A tyrosine, with its broad ring and polar tip, stands on a helix of the minor capsid protein from Ruminococcus sp., close to a pair of arginines and a strand. This protein is the target, and the binder is a nanobody. All structures and outcomes here are a model's predictions, and real binding may differ.

Target sequence: MAGVTITLNMAAVKERLQEAAQRAVADTAMAALKDCNYYCKQDQGQLIASSQIHSEPEKGILRWKTPYARRQYYLDAARKKPNPNARKMWAHHAASVHGAEWLLRMQTAFTKYAKER

Starting nanobody: EVQLVESGGGLVQAGGFLRLSCELRGSTSGPYLMAWFRQAPGKEREFVAGMGRGSYSAEFVKGRFTISRDNAKSTVYLQMSSLKPEDTAIYFCARLDLSGGEIIFGDFDYWGRGTQVTVSS

Structure prediction before any mutation:
């Protein structure tokens, strides 16, 4: 009954799959952030910059952080300069346009990283 | 503490109608948004419609779902029409305090327990 060898093999496999998943999530989150910011209100650039600083791609967390971010996201009308694509609820819009693409990207990246070494 | 209590879910045939209710309980201060999200089995929770000063809805439900509010009852409604089997999901009421300076995509400050909507073909 060689339980030690089986335990070590399973622990190593689990760790590699977890790493592959984390890398795939990070890759996908970074692509999704770019897609979201294509529609993000730009005005002085504070919202976009805050998302690049405060997001946690390895956890799949996209975050915009400014004093009025919530009002700008849900309530205030978007100015079309300097970003003519700007709109309210920019991340929800990006998800509606790109969601299938993000899912495919996640699956592809996970398969790639799970096969590495 | 803020509590959100959903009701009105159930089984309905395709093409049918359903009205979900969300009662806001607890003290509130400052401006806030109420919203409906849904989650189908095996899928991520997704935004359906929200209401602050005005109403907003996701593109996939545009023209079929209407969000409204009764301030006297502290209740927000989601009127669902032309229901399709793909609308089958658990529907969650959520609240976001608008005075905050942080948006995390897919997340709100307070969540209800959800109410099941099942649309049969």

Numbering runs sequentially along each chain, without an antibody scheme. Every change is in the nanobody, whose variable loops are CDR1, CDR2 and CDR3.

## Variant 1: G101Q

G101Q, in CDR3, greatly increases predicted affinity. The starting nanobody cannot be placed reliably on the target, whereas Q101 lies against target P67 and forms a backbone-to-backbone hydrogen bond with target T66. That bond needs no side chain, so glutamine may help by covering the proline and restraining the loop. The change is kept.

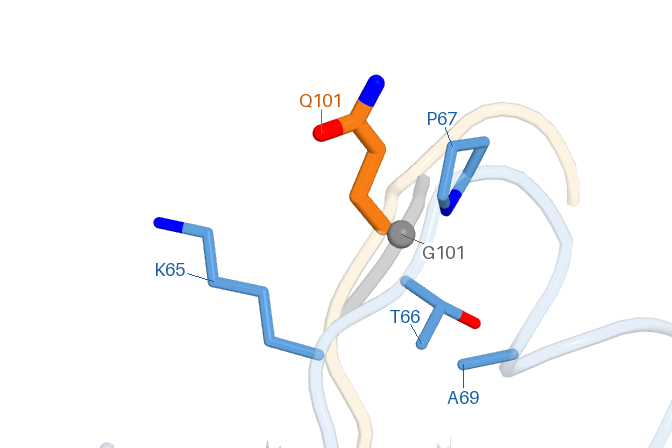
G101Q, with the old residue in gray, the new in orange, and target K65, T66, P67 and A69 in blue. These views use one predicted model apiece and draw its polar contacts as dashes; the text goes by what most predictions agree on, which may be fewer bonds.

## Variant 2: Y56F

With Y56F in CDR2, computed binding goes up. The tyrosine rests against target M89, and phenylalanine keeps that contact while also reaching target Y74. Removing the hydroxyl probably suits these largely nonpolar neighbors. F56 joins Q101 in the best design so far.

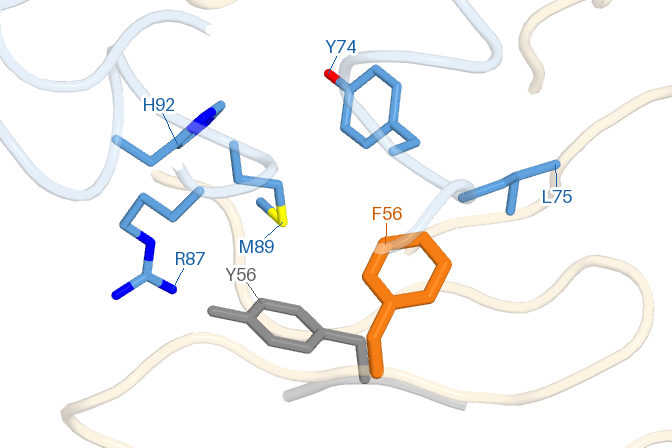
Y56F beside target Y74, L75, R87, M89 and H92.

## Variant 3: F108T

The CDR3 change F108T ranks far lower. F108 leans on target Y74, and with threonine the nanobody has no dependable placement. A small polar side chain likely cannot replace the contact between rings, so F108 stays.

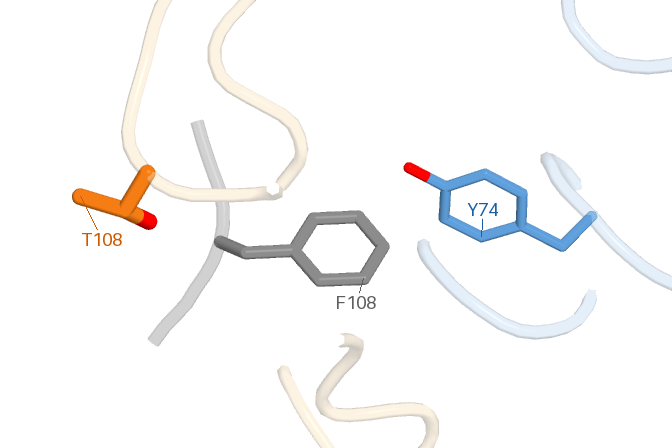
F108T with target Y74.

## Variant 4: G100Y

Predicted affinity decreases with G100Y in CDR3. Glycine only grazes target P67 and R70, while tyrosine lies against R70. The fuller contact does not explain the loss, though fitting a bulky ring may strain the loop. The change is dropped.

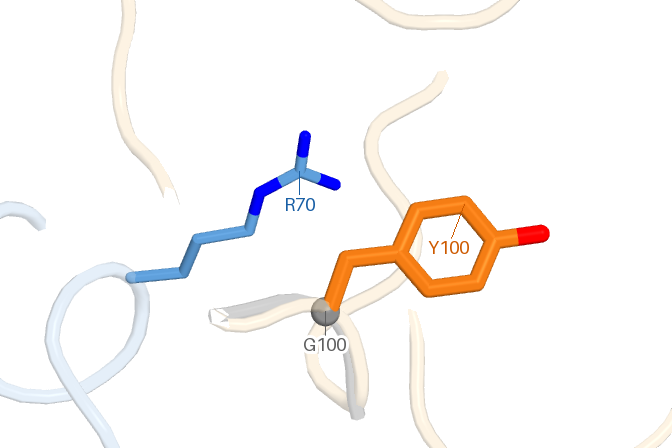
G100Y with target R70.

## Variant 5: L98Y

L98Y, also in CDR3, sends computed binding down. Leucine contacts target R70, and tyrosine touches both R70 and L75 of the target. The contacts leave the cost unexplained, a reminder that touching more residues need not mean fitting better. L98 remains.

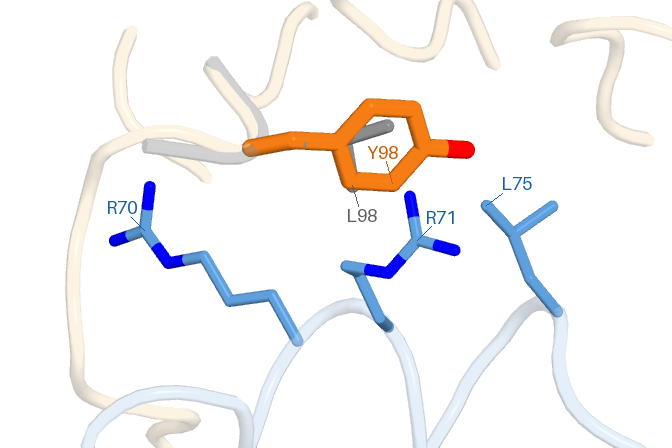
L98Y near target R70, R71 and L75.

## Variant 6: P31H and F108V

Pairing P31H in CDR1 with F108V in CDR3 gives a variant that ranks lower. H31 loses proline's faint touch on target R71, and V108 only skims target Y74. Binder F37 gains target H92, but binder F56 leaves target Y74 and M89, and binder L96 leaves target R70. Losing the ring at 108 plausibly hurts, as with threonine, though the two changes cannot be separated. Neither is kept.

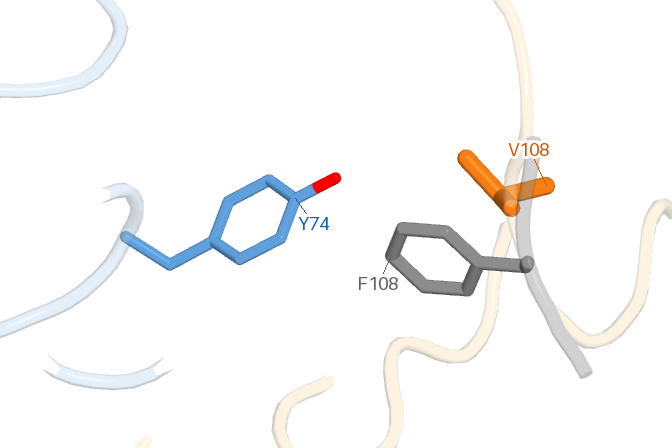
F108V with target Y74.

## Variant 7: L33I and L96I

Computed binding goes down sharply with L33I in CDR1 and L96I in CDR3. Both leucines contact target Y74. Afterward, I33 merely brushes target L75, while I96 keeps Y74 but loses target R70. Binder F56 and F108 also part from Y74, although binder I103 gains target W64. Isoleucine branches nearer the backbone, which at either position could disturb the cluster around the tyrosine. Both leucines stay.

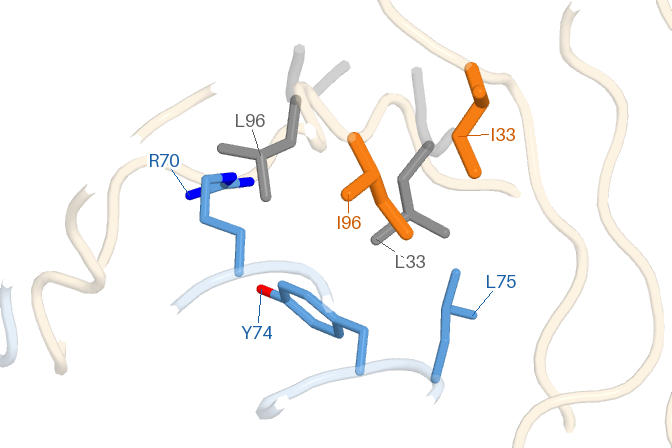
L33I and L96I near target R70, Y74 and L75.

## Variant 8: I103M and D109V

Together, I103M and D109V in CDR3 greatly decrease predicted affinity. I103 nestles among target A69, R70, Y73 and Y74 and shares a backbone hydrogen bond with target W64, while D109 forms a salt bridge with R70. The variant has no reliable bound arrangement and is discarded. The lost charge, the altered hydrophobic shape or both could be responsible.

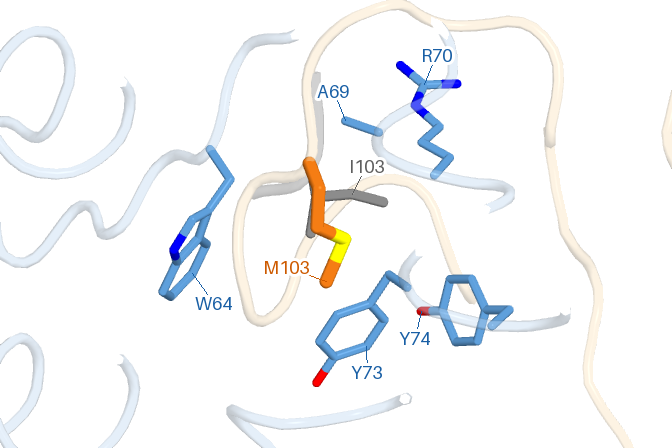
I103M among target W64, A69, R70, Y73 and Y74.

## Variant 9: D97S

D97S in CDR3 ranks lower than the best design so far. Aspartate makes a hydrogen bond to target R70 involving backbone atoms. Serine has no consistent target contact, and the nanobody shifts position. Aspartate may help hold the loop in shape, and it is retained.

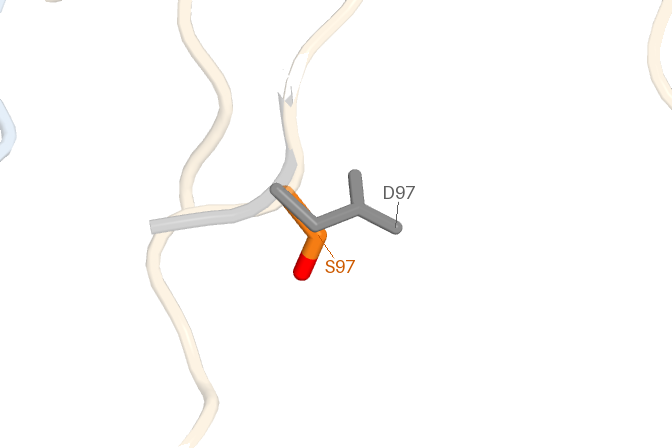
D97S, with the old binder laid onto the new pose and no target residue near enough to draw.

## Variant 10: E59D

E59D, in CDR2, leaves predicted affinity essentially unchanged. Glutamate hydrogen-bonds to target H93 and S96, whereas the shorter aspartate scarcely reaches S96. Those bonds seem to add little, perhaps because water can replace them. The change is not carried forward.

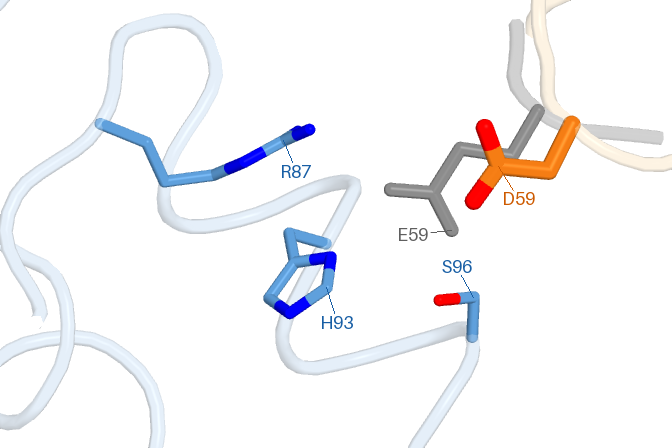
E59D near target R87, H93 and S96.

## Variant 11: E102L

With E102L in CDR3, computed binding goes down steeply. Glutamate lies along target R63 and K65, forming a salt bridge with R63 and a backbone-mediated hydrogen bond to target R70. With leucine, the model finds no convincing placement. This positively charged patch likely favors an acidic partner, and E102 stays.

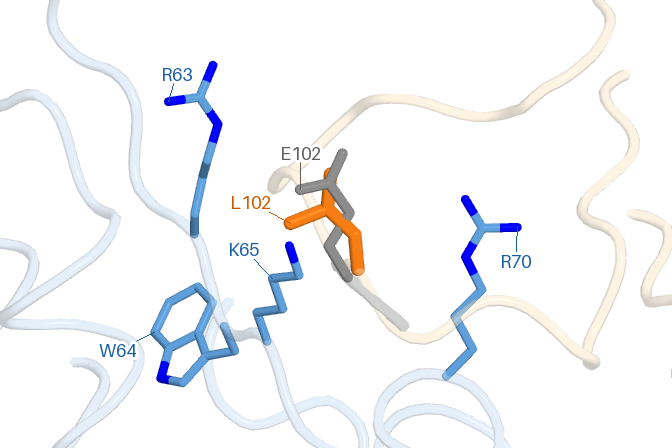
E102L beside target R63, W64, K65 and R70.

## Variant 12: Q101G

Q101G restores the original CDR3 glycine, and predicted affinity decreases. The backbone bond to target T66 survives, but the contact with target P67 goes, and binder E102 slips off target K65. This supports a role for the glutamine side chain beyond backbone pairing, and Q101 is kept.

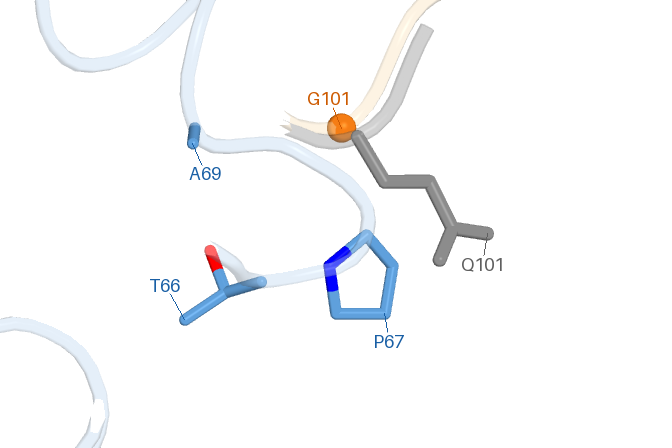
Q101G near target T66, P67 and A69.

## Variant 13: P31T and L96I

The variant carrying P31T in CDR1 and L96I in CDR3 ranks far lower. Beforehand, P31 hardly meets target R71, while L96 sits against target R70 and Y74. Afterward, no trustworthy complex emerges. L96I now appears in two large losses, which casts suspicion on it, but neither isolates it. Both changes are dropped.

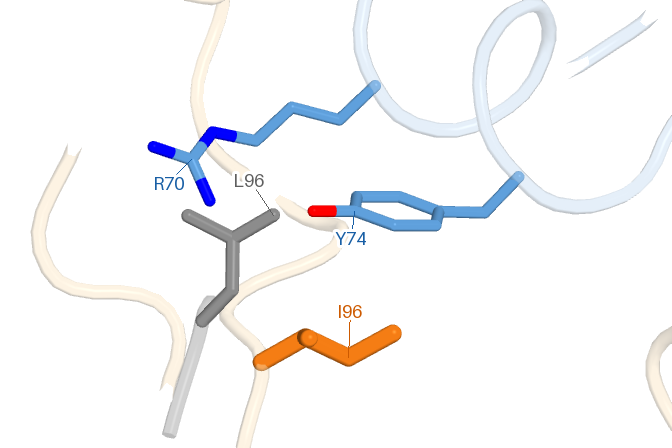
L96I with target R70 and Y74.

## Variant 14: L33M

Computed binding goes down with L33M in CDR1. Both side chains touch target Y74, so the contacts offer no explanation. Flexible methionine may simply cost more to hold in place. L33 remains.

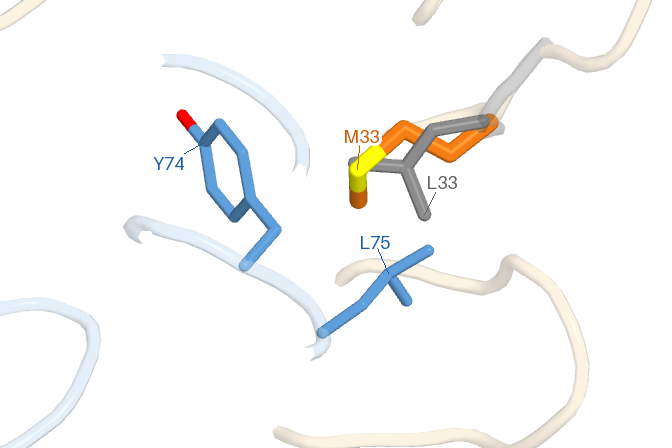
L33M with target Y74 and L75.

## Variant 15: G100P and F108W

Combining G100P and F108W in CDR3 increases predicted affinity. Proline settles against target R70, which glycine only grazes. Tryptophan preserves the ring contact with target Y74 and adds a hydrogen bond to it. Binder L98, I103 and I104 also gain side contacts with target R71, W64 and I61, respectively. Proline may stiffen the loop while tryptophan better complements the tyrosine, but neither can be credited alone. Both are carried forward.

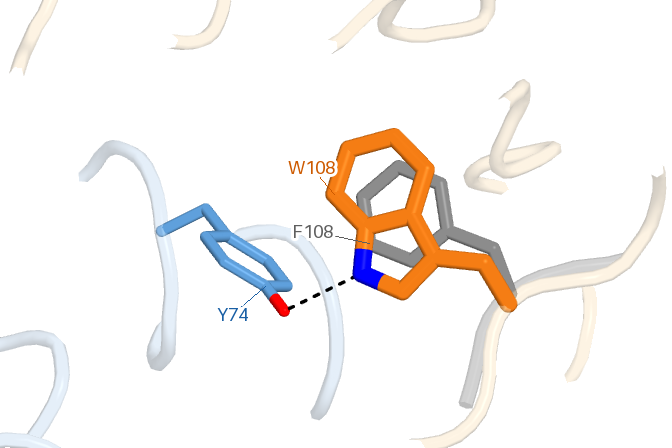
F108W with target Y74.

## Variant 16: Q101Y

Q101Y in CDR3 ranks far lower than the best design so far. Tyrosine keeps glutamine's backbone bond to target T66 and its contact with target P67, and also presses against T66. These contacts do not account for the drop, though the ring may fit this stretch of loop awkwardly. Q101 stays.

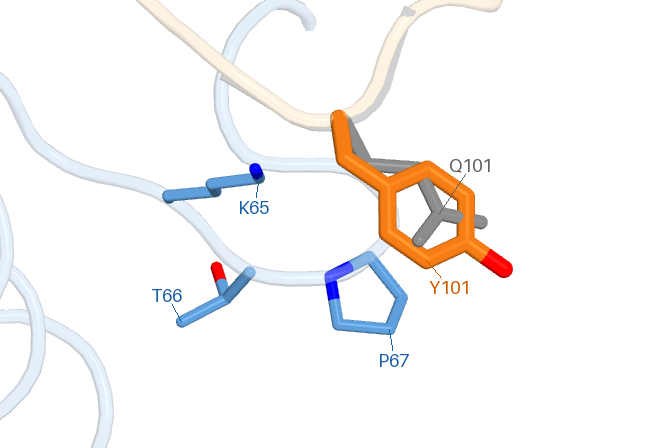
Q101Y beside target K65, T66 and P67.

## What the target favors

The best design overall is variant 15, carrying Y56F, G100P, G101Q and F108W. Its predicted affinity is far above that of the start, and its modelled interface is moderately confident.

Final nanobody: EVQLVESGGGLVQAGGFLRLSCELRGSTSGPYLMAWFRQAPGKEREFVAGMGRGSFSAEFVKGRFTISRDNAKSTVYLQMSSLKPEDTAIYFCARLDLSPQEIIFGDWDYWGRGTQVTVSS

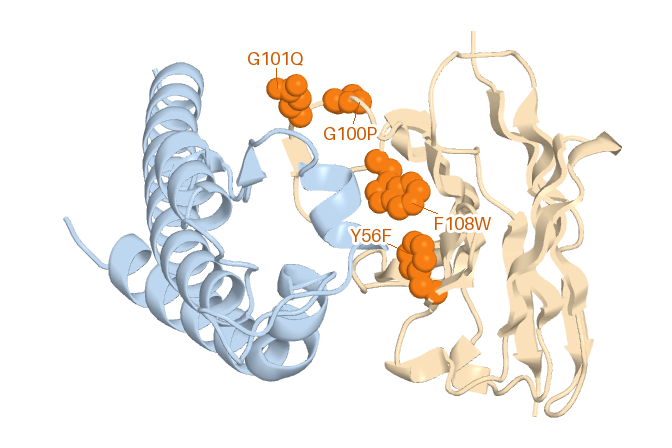
The final complex, with the target pale blue, the binder pale orange and the side chains that differ from the start as orange spheres.

The predictions favor a CDR3 that runs along the target's strand and its flanks, pairing the backbones of binder Q101, I103 and F105 with target T66, W64 and L62. Glutamine does better at 101 than glycine or tyrosine. Hydrophobic I103, I104 and F105 cover the neighboring surface, while acidic E102 and D109 meet target R63 and R70. Of these two charges, only E102 is tested alone.

Around target Y74, the model prefers leucines at binder 33 and 96, phenylalanine at 56 and an aromatic ring at 108, with the best result from tryptophan alongside proline at 100. Binder D97 and L98 are favored next to target R70.

The predictions argue against removing the CDR3 acids, shrinking residue 108, swapping both leucines for isoleucine, or placing tyrosine at 98, 100 or 101, even where it adds contact with the target.